Target: bacterial ketoacyl reductase, possibly a single domain of it: MSHAAKALIVITGASSGIGLATAKLLSSRGHALLLLARRVEPMNALNLPNTLCRAVDVTDIDAFSAAVKEAQQQFGPIDALVNNAA

Starting antibody Fv, numbered sequentially along each chain: VH: EVQLVQSGAEVKKPGASVKVSCKASGYTFNYHIMHWVRQAPGQGLEWIGGIFPIFGTTKYRQKFQGRVTMTADTSTSTVYMELSSLRSEDTAVYYCARWTFIRDGDTYAFAFDVWGQGTLVTVSS VL: DVQVTQSPSSLSASVGDRVTITCRSSQSVQDSKGYKSLSWYLHKPGKAPQLLIYEASNRLSGVPDRFSGSGSGTDFTLTISSLQPEDFATYYCMQNELTTATFGQGTKVEIK

Computed backbone of the complex, before any changes:
């Protein structure tokens, strides 16, 4: 199975203004994204291609791990992480 | 402040293995990828690979595939790099380095912003 | 397999000199949006490497103004406008495709 043309990037805290702006920027460069925050609605509203959004508190290690595994199945191994969670 | 502190120098014979540790402090260890880079005497910097500590996901430069293993202990915020079947050309200073995202408006980069002090590994017969 | 080559391999200079180091990649490290996946690092013997420049031309906070980076496509330059005693070191460019990282072979800047 062929992967996306660009790397898979995980963005934590992705529903914040800074997180949303970062998601738009990296998506515009062709990256696949996993967007994580407590609130999923602001991330879904971006309607970005090759992007998975999940309502995840990243301190919940099992939920975080499950979301990352799901994204890797869809987009290939994680290549980078932007830690934007407070 | 962010610090990476590595284990001490090692002397090994050809065919042995070495395990170098890198203990992190001053940031959220679980959310950052750690890489390893080495410098052999008289040579430049050479990237070895990296690990995402909380999940154990690794990527290795093809040259090292099969000889290198990276692991992490999240309870101690420590990353390990083990290199097996050592040869004299593996003599080098080994660095851990934190992979980070830098953004300024419309520009960005991923780069190694914080490095460990280095660990000399000497392989001699 | 992006390869990066630095020039010169070494140079001798005096305090106050302008120093120029070039880095050439085997493939463009600039994408269609103009982003440049190239960084510059400084490395002194017995010390850890330090990041100087990211995205070809952006100084990391705390890096003196005498360091500047430029270039596009396959050709990049690090310039030190007025060399200081603490600048005698080896300088590396690094290309990063996020899946791999590749350093140039380094440029050693020595006291004349």
């Amino acid at each position: 199975m062929s992967h996306a043309a660009k790397a898979l990037i995980v963005i934590t805290g992705a529903s914040s203004g800074i997180g949303l702006a970062t998601a738009k920027l990296l998506s515009s460069r062709g990256h696949a994204l996993l967007l994580l925050a407590r609130r999923v609605e602001p991330m879904n509203a971006l309607n970005l291609p090759n992007t998975l959004c999940r309502a995840v508190d990243v301190t919940d290690i099992d939920a975080f791990s499950a979301a990352v595994k799901e994204a890797q199945q869809q987009f290939g191994p994680i290549d980078a992480l932007v830690n934007n969670a407070a | 402040e962010v610090q990476l502190v590595q284990s001490g120098a090692e002397v090994k014979k050809p065919g042995a293995s070495v395990k170098v540790s890198c203990k992190a402090s001053g940031y959220t260890f679980n959310y950052h990828i750690m890489h390893w880079v080495r410098q052999a005497p008289g040579q430049g910097l050479e990237w070895i690979g990296g690990i995402f500590p909380i999940f154990g996901t690794t990527k290795y430069r093809q040259k090292f595939q099969g000889r290198v293993t990276m692991t992490a202990d999240t309870s101690t915020s420590t990353v390990y790099m083990e290199l097996s079947s050592l040869r004299s050309e593996d003599t080098a200073v080994y660095y851990c380095a934190r992979w980070t995202f830098i953004r300024d408006g419309d520009t960005y980069a991923f780069a190694f912003d914080v490095w460990g002090q280095g660990t000399l590994v000497t392989v001699s017969s | 397999d992006v390869q990066v080559t630095q020039s010169p391999s070494s140079l001798s200079a005096s305090v106050g000199d302008r120093v120029t180091i070039t880095c050439r990649s085997s493939q463009s490290v600039q994408d269609s949006k103009g982003y440049k996946s190239l960084s510059w690092y400084l490395h002194k013997p017995g010390k850890a490497p330090q990041l100087l420049i990211y995205e070809a031309s952006n100084r990391l906070s705390g890096v003196p103004d005498r360091f500047s980076g430029s270039g596009s496509g396959t050709d990049f330059t690090l310039t030190i406008s007025s060399l200081q005693p603490e600048d005698f070191a080896t300088y590396y460019c690094m290309q990063n495709e996020l899946t791999t990282a590749t350093f140039g072979q380094g440029t050693k800047v020595e006291i004349k």

All structures and outcomes here are computed, and none has been tested at the bench.

## Mutant 1: VH 108

Is VH Tyr108 to Trp likely to be affinity-enhancing, affinity-reducing or affinity-neutral?

Prediction: Affinity-neutral, so the starting Fv remains the working design. Tyrosine lies against target Leu25, Leu26 and Arg29 and hydrogen-bonds to Arg29 and His31. Tryptophan, bulkier and without the hydroxyl, keeps only Leu25. New contacts elsewhere, including VH Thr57 with target Gln72 and Pro77, may offset the loss.

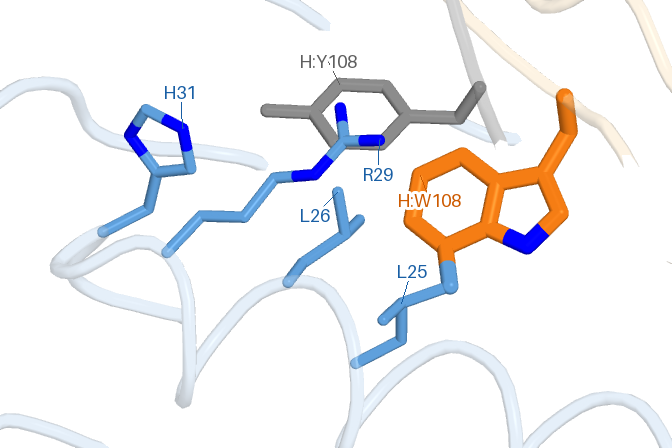
VH Tyr108 to Trp, with the old side chain gray, the new one orange, and target Leu25, Leu26, Arg29 and His31 blue. Only one of the repeated predictions is pictured each time, with dashes for its possible hydrogen bonds; the description keeps to bonds found in a majority of the models.

## Mutant 2: VH 31, VL 37 and 98

What would you expect VH Tyr31 to Phe, VL Ser37 to Asn and VL Leu98 to Lys to do to binding?

Prediction: Probably nothing, and none is kept. VH Phe31 gives up a hydrogen bond to the target's Val58 backbone but still rests on Val58, Phe64 and Asn83, and adds Leu81. VL Lys98 loses leucine's contact with target Ala7, while VL 37 stays peripheral. Gains and losses may cancel.

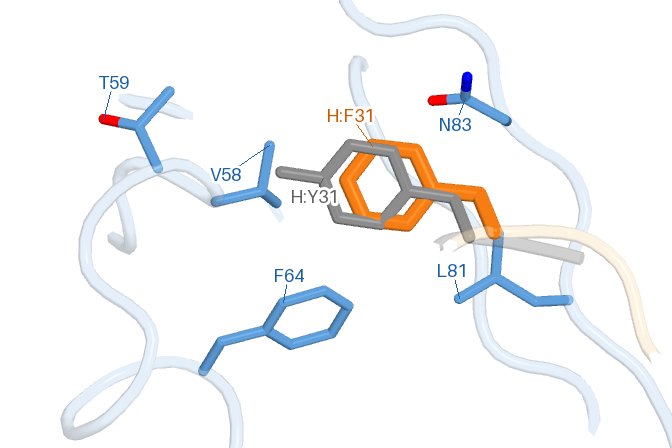
VH Tyr31 to Phe beside target Val58, Phe64, Leu81 and Asn83.

## Mutant 3: VH 31 and 32, VL 30

Do VH Tyr31 to Leu, VH His32 to Tyr and VL Gln30 to Glu leave binding unchanged?

Prediction: No, modelled binding goes up, and all three enter the working design. VH Leu31 trades the hydrogen bond to the target's Val58 backbone for nonpolar contact with Leu81, keeping its other packing. Where histidine only grazes target Asn83, the longer VH Tyr32 leans on it and forms a hydrogen bond. VL 30 has no lasting target contact either way, so the VH pair is the likelier source of the gain.

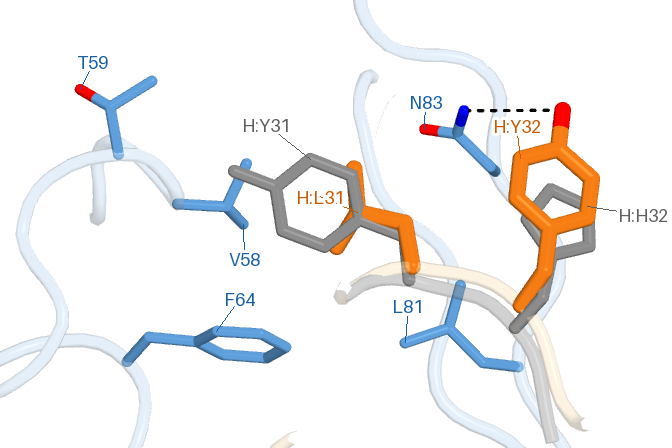
VH Tyr31 to Leu and His32 to Tyr beside target Val58, Phe64, Leu81 and Asn83.

## Mutant 4: VH 32 and 103

How would you categorise VH Tyr32 to His with VH Arg103 to Gln: affinity-enhancing, reducing or neutral?

Prediction: Affinity-reducing, so neither is kept. Returning to histidine removes the contact with target Asn83. VH Gln103 still hydrogen-bonds to target Thr22 but lacks arginine's packing against Leu25, and VH Leu31 leaves target Val58. New polar links to target Arg29 apparently fail to compensate. Either mutation could be responsible.

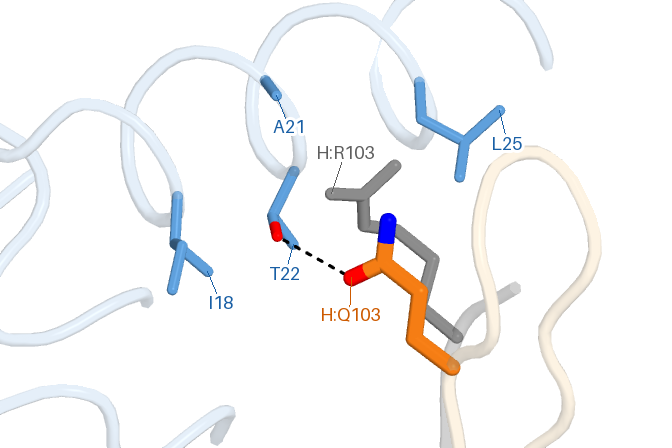
VH Arg103 to Gln near target Thr22 and Leu25.

## Mutant 5: VH 54 and 103, VL 31

What, if anything, should VH Ile54 to Leu, VH Arg103 to Lys and VL Asp31 to Glu do to binding strength?

Prediction: Probably weaken it, and the working design stands. VH Leu54 preserves the contacts with target Ile61 and Phe64. However, VH Lys103 loses the hydrogen bond to target Thr22, and VL Glu31 loses the salt bridge to target Lys6. Both charges are conserved, which suggests that side-chain length and shape matter too.

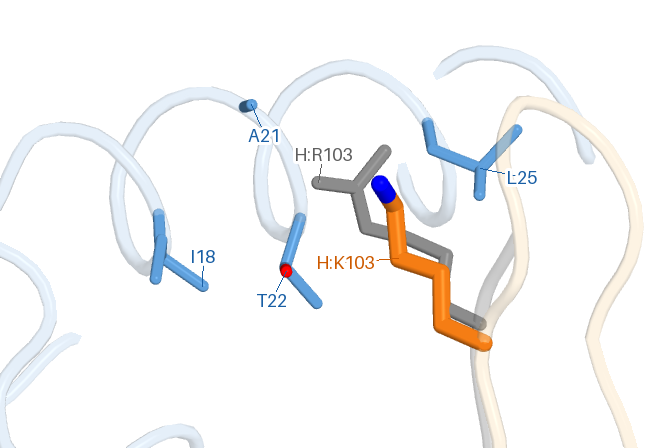
VH Arg103 to Lys near target Thr22 and Leu25.

## Mutant 6: VH 103, VL 33 and 35

Is binding the same after VH Arg103 to Asn, VL Lys33 to Tyr and VL Tyr35 to Glu?

Prediction: No, computed binding goes down, and the set is dropped. VL Glu35 forms a salt bridge with target Arg29, and VL Tyr33 reaches target Ser28 as well as Arg29. The short VH Asn103, though, only brushes target Thr22 and loses Leu25, which may outweigh the added contacts.

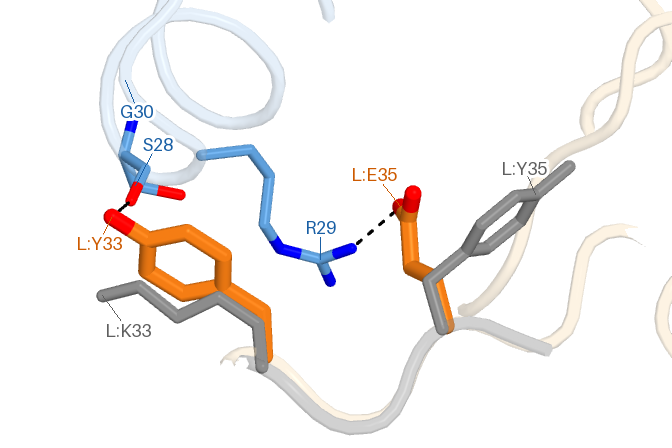
VL Lys33 to Tyr and Tyr35 to Glu near target Ser28 and Arg29, with the old binder overlaid on the new pose.

## Mutant 7: VH 103 and 106, VL 31

Are VH Arg103 to Phe, VH Asp106 to Gly and VL Asp31 to Met together affinity-enhancing, reducing or neutral?

Prediction: Strongly affinity-reducing, and none goes forward. VH Phe103 meets target Leu25 but cannot hydrogen-bond to Thr22. The backbone hydrogen bond between VH 106 and target Arg29 disappears, as does the VL 31 salt bridge to target Lys6. Stripping these polar links together plausibly explains the large drop, and glycine may also loosen CDR-H3.

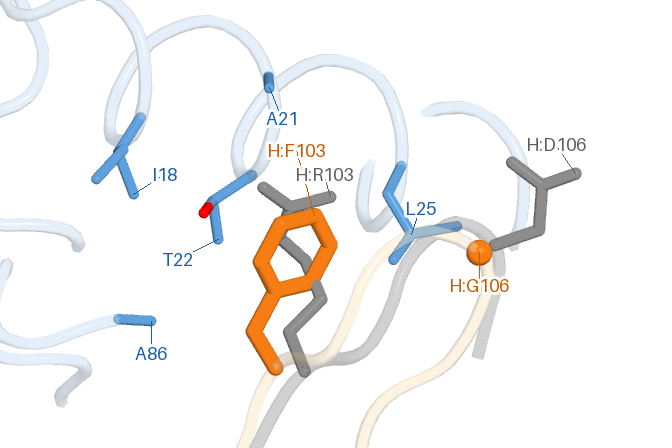
VH Arg103 to Phe and Asp106 to Gly near target Ile18, Thr22 and Leu25.

## Mutant 8: VH 101, VL 31

How would you expect binding to respond to VH Phe101 to Val with VL Asp31 to Glu?

Prediction: It probably weakens greatly, so both are discarded. The CDR-H3 phenylalanine spans target Thr22 and Leu26 on a helix and Val82 on a strand, while the smaller valine reaches only Val82. VL Glu31 again loses target Lys6. That mutation also appears in the milder decline of mutant 5, pointing to the missing ring as the larger cost without isolating it.

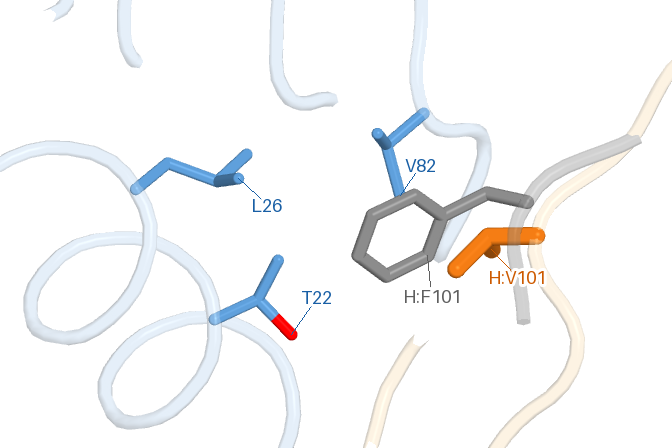
VH Phe101 to Val among target Thr22, Leu26 and Val82.

## Mutant 9: VH 101, 106 and 110

Do VH Phe101 to Thr, Asp106 to Val and Phe110 to Tyr leave binding unchanged?

Prediction: No, expected binding falls sharply, and the working design stays. In that design, VH Phe101 and Phe110 cover a largely nonpolar patch that includes target Leu26, Ala80 and Val82. Removing one ring and adding a hydroxyl to the other may suit it poorly. The mutant cannot be placed reliably on the target, so its contacts offer no explanation.

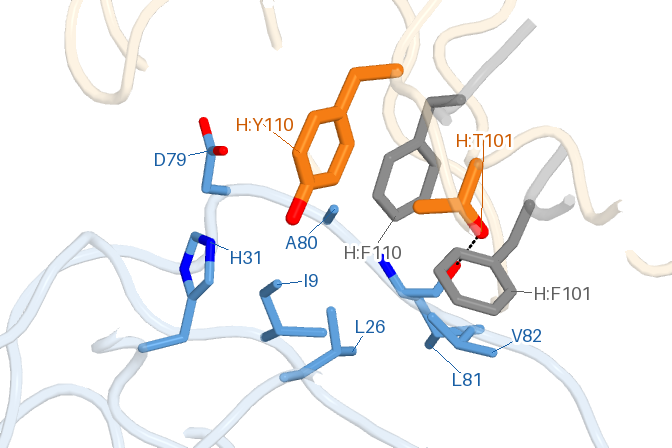
VH Phe110 to Tyr and Phe101 to Thr with target Ile9, Leu26, Ala80 and Val82.

## Mutant 10: VL 55

Which category fits VL Glu55 to Trp: affinity-enhancing, reducing or neutral?

Prediction: Affinity-neutral, and glutamate stays. Either side chain at this CDR-L2 position only skims target Arg29, which may be why such different chemistry is tolerated. The backbone hydrogen bond between VH Asp106 and target Arg29 is lost without evident cost.

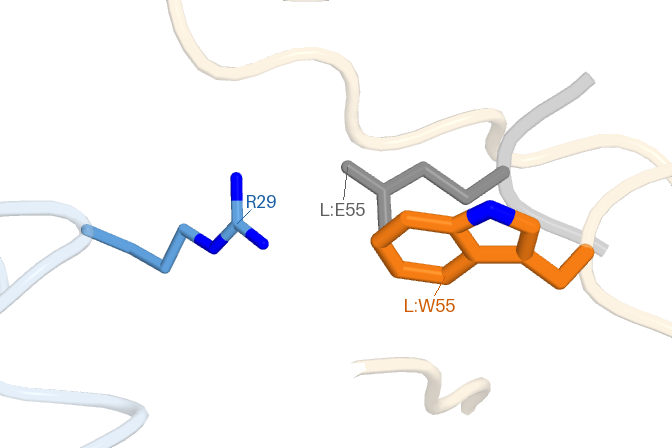
VL Glu55 to Trp near target Arg29.

## Mutant 11: VH 32

What do you expect VH Tyr32 to Leu to do to binding?

Prediction: Probably weaken it, so tyrosine stays. Leucine has no hydroxyl, loses target Asn83 and only grazes Leu81. VH Leu31 also loses target Val58, and VL Asp31 its bridge to target Lys6. This single mutation shows that VH Tyr32 matters in the models, probably through its hold on target Asn83.

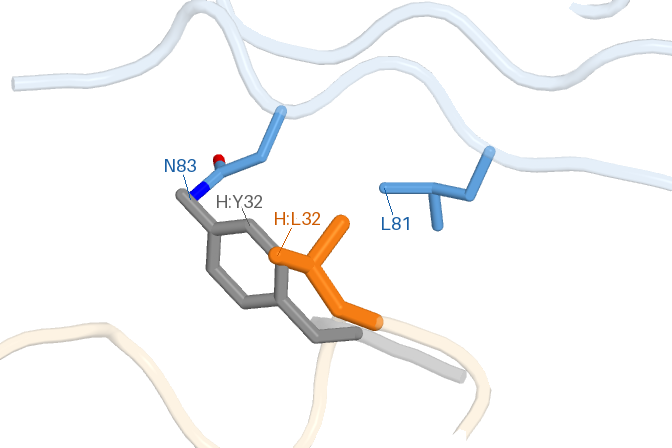
VH Tyr32 to Leu near target Leu81 and Asn83.

## Mutant 12: VH 33, VL 98

Is binding unaffected by VH Ile33 to Met with VL Leu98 to Val?

Prediction: No, modelled binding rises, and both join the working design. In CDR-L3, leucine touches target Ile9 and Asp79, and valine adds Ala7 and Ala80. Its compact, branched shape may sit more snugly against these strands. VH Met33 stays marginal, near target Asp79, and VH Phe55 gains target Ile78. The contacts point to valine, but neither mutation is tested alone.

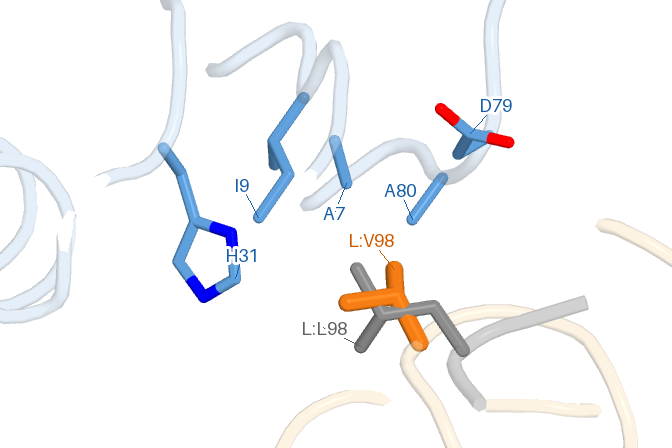
VL Leu98 to Val beside target Ala7, Ile9, Asp79 and Ala80.

## Mutant 13: VH 106

Would you class VH Asp106 to Ser as affinity-enhancing, reducing or neutral?

Prediction: Affinity-neutral, and aspartate is retained. In the current working design it only brushes target Leu25, and serine makes similarly faint contact with Leu25 and Arg29. The negative charge here seems to contribute little.

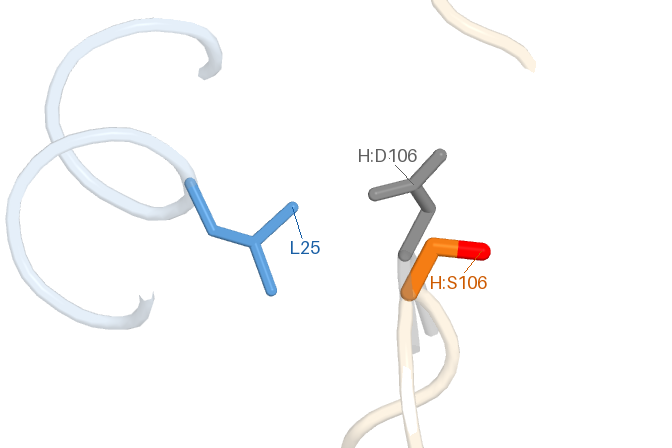
VH Asp106 to Ser near target Leu25.

## Mutant 14: VH 32, 101 and 108

What should VH Tyr32 to Met, Phe101 to His and Tyr108 to Arg do to binding strength?

Prediction: Probably weaken it severely, and all are dropped. VH Met32 loses target Asn83, and the more polar VH His101 keeps only target Val82. VH Arg108 leaves target Leu26 and hydrogen-bonds to Thr22, while VH Arg103 loses target Thr22 and Leu25. Uncovering target Leu26 is one plausible cost among several.

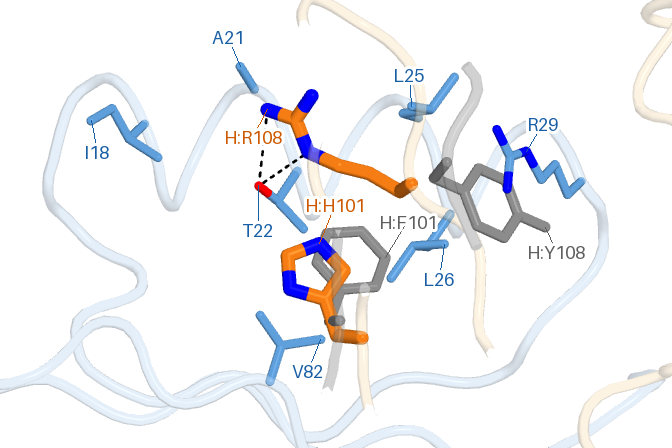
VH Tyr108 to Arg and Phe101 to His among target Thr22, Leu25, Leu26, Arg29 and Val82.

## Mutant 15: VH 30, VL 35 and 55

Does binding hold steady with VH Asn30 to Gln, VL Tyr35 to Phe and VL Glu55 to Arg?

Prediction: No, computed binding drops steeply, and none is kept. VL Phe35 still lies against target Arg29, VH Gln30 remains peripheral, and VL Arg55 loses a faint contact with target Arg29, perhaps through charge repulsion. These small local changes hardly explain the drop. Losses elsewhere, at target Val58, Leu25 and Lys6, suggest a wider shift.

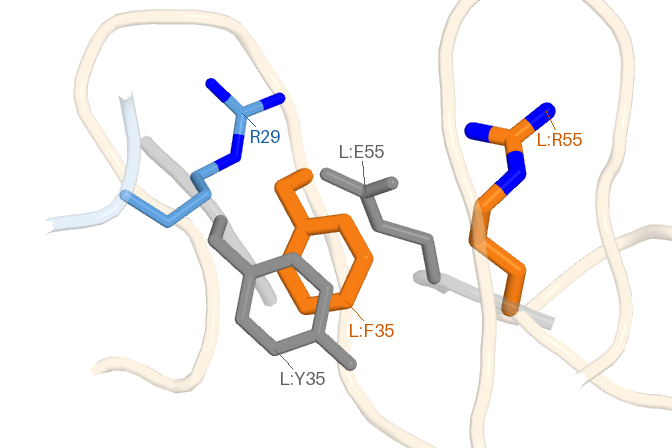
VL Tyr35 to Phe and Glu55 to Arg near target Arg29.

## Mutant 16: VH 30

Is VH Asn30 to Val affinity-enhancing, reducing or neutral?

Prediction: Affinity-reducing, so asparagine stays. It only grazes target Ile61 and Phe64, and valine makes no lasting contact. So small a difference explains little, though asparagine may support the shape of CDR-H1.

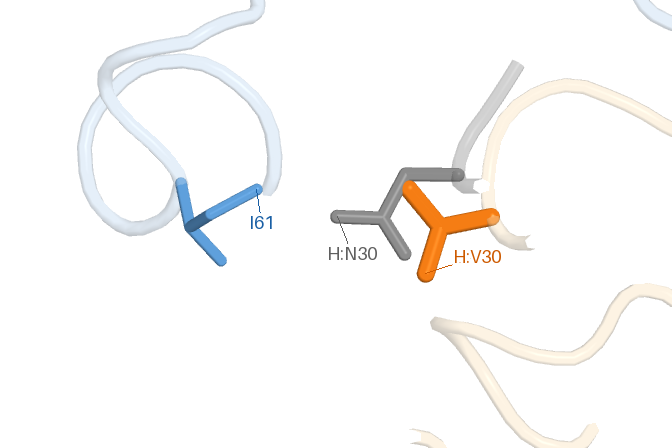
VH Asn30 to Val near target Ile61.

## Mutant 17: VH 99

What effect, if any, would you expect VH Trp99 to Phe to have on binding?

Prediction: It probably strengthens it, and is carried forward. Tryptophan, at the base of CDR-H3, has no lasting target contact, and phenylalanine just brushes target Asp79 and Ala80. VH Arg103 even loses its packing against target Leu25. The contacts do not explain the gain, but the smaller ring may let the loop settle better.

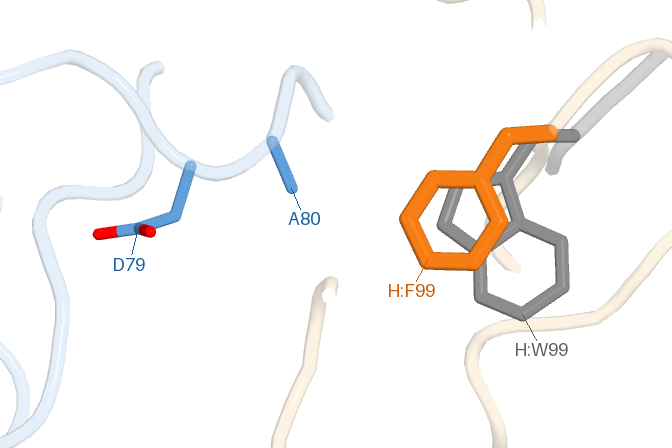
VH Trp99 to Phe near target Asp79 and Ala80.

## The resulting design

Mutant 17 is the best overall and is predicted to bind far better than the start. It carries VH Tyr31 to Leu, His32 to Tyr, Ile33 to Met and Trp99 to Phe, with VL Gln30 to Glu and Leu98 to Val.

Final sequence: VH: EVQLVQSGAEVKKPGASVKVSCKASGYTFNLYMMHWVRQAPGQGLEWIGGIFPIFGTTKYRQKFQGRVTMTADTSTSTVYMELSSLRSEDTAVYYCARFTFIRDGDTYAFAFDVWGQGTLVTVSS VL: DVQVTQSPSSLSASVGDRVTITCRSSQSVEDSKGYKSLSWYLHKPGKAPQLLIYEASNRLSGVPDRFSGSGSGTDFTLTISSLQPEDFATYYCMQNEVTTATFGQGTKVEIK

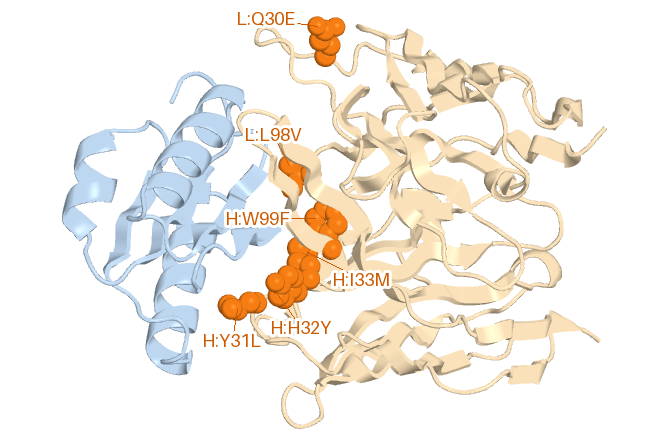
The final complex, with the target pale blue, the binder pale orange and side chains that differ from the start as orange spheres.

## What this target wants

The predictions favor broad nonpolar coverage. Aromatic VH Phe101, Tyr108 and Phe110 cover target Leu25, Leu26, Ile9 and Val82. VH Leu31, Phe52, Ile54 and Phe55 cover the region around target Phe64 and Ile78, and compact VL Val98 fits by target Ala7. At VH 99, phenylalanine is preferred to tryptophan.

They also favor well-placed polar partners: VH Tyr32 for target Asn83, VH Thr57 for target Gln72, VH Lys59 for target Asp79, and VL Asp31 for target Arg29 or Lys6, depending on the model.

They argue against smaller or more polar residues at VH 101, losing tyrosine at VH 32, and replacing VH Asn30. Every mutant that changes VH Arg103 or VL Asp31 also fares worse, although VH Arg103 is not among the final contacts. Those two positions, like VH 101, change only alongside others, so their individual roles remain inferred. VH Ser106 and VL Trp55, on the fringe of the interface, are tolerated but bring no predicted gain.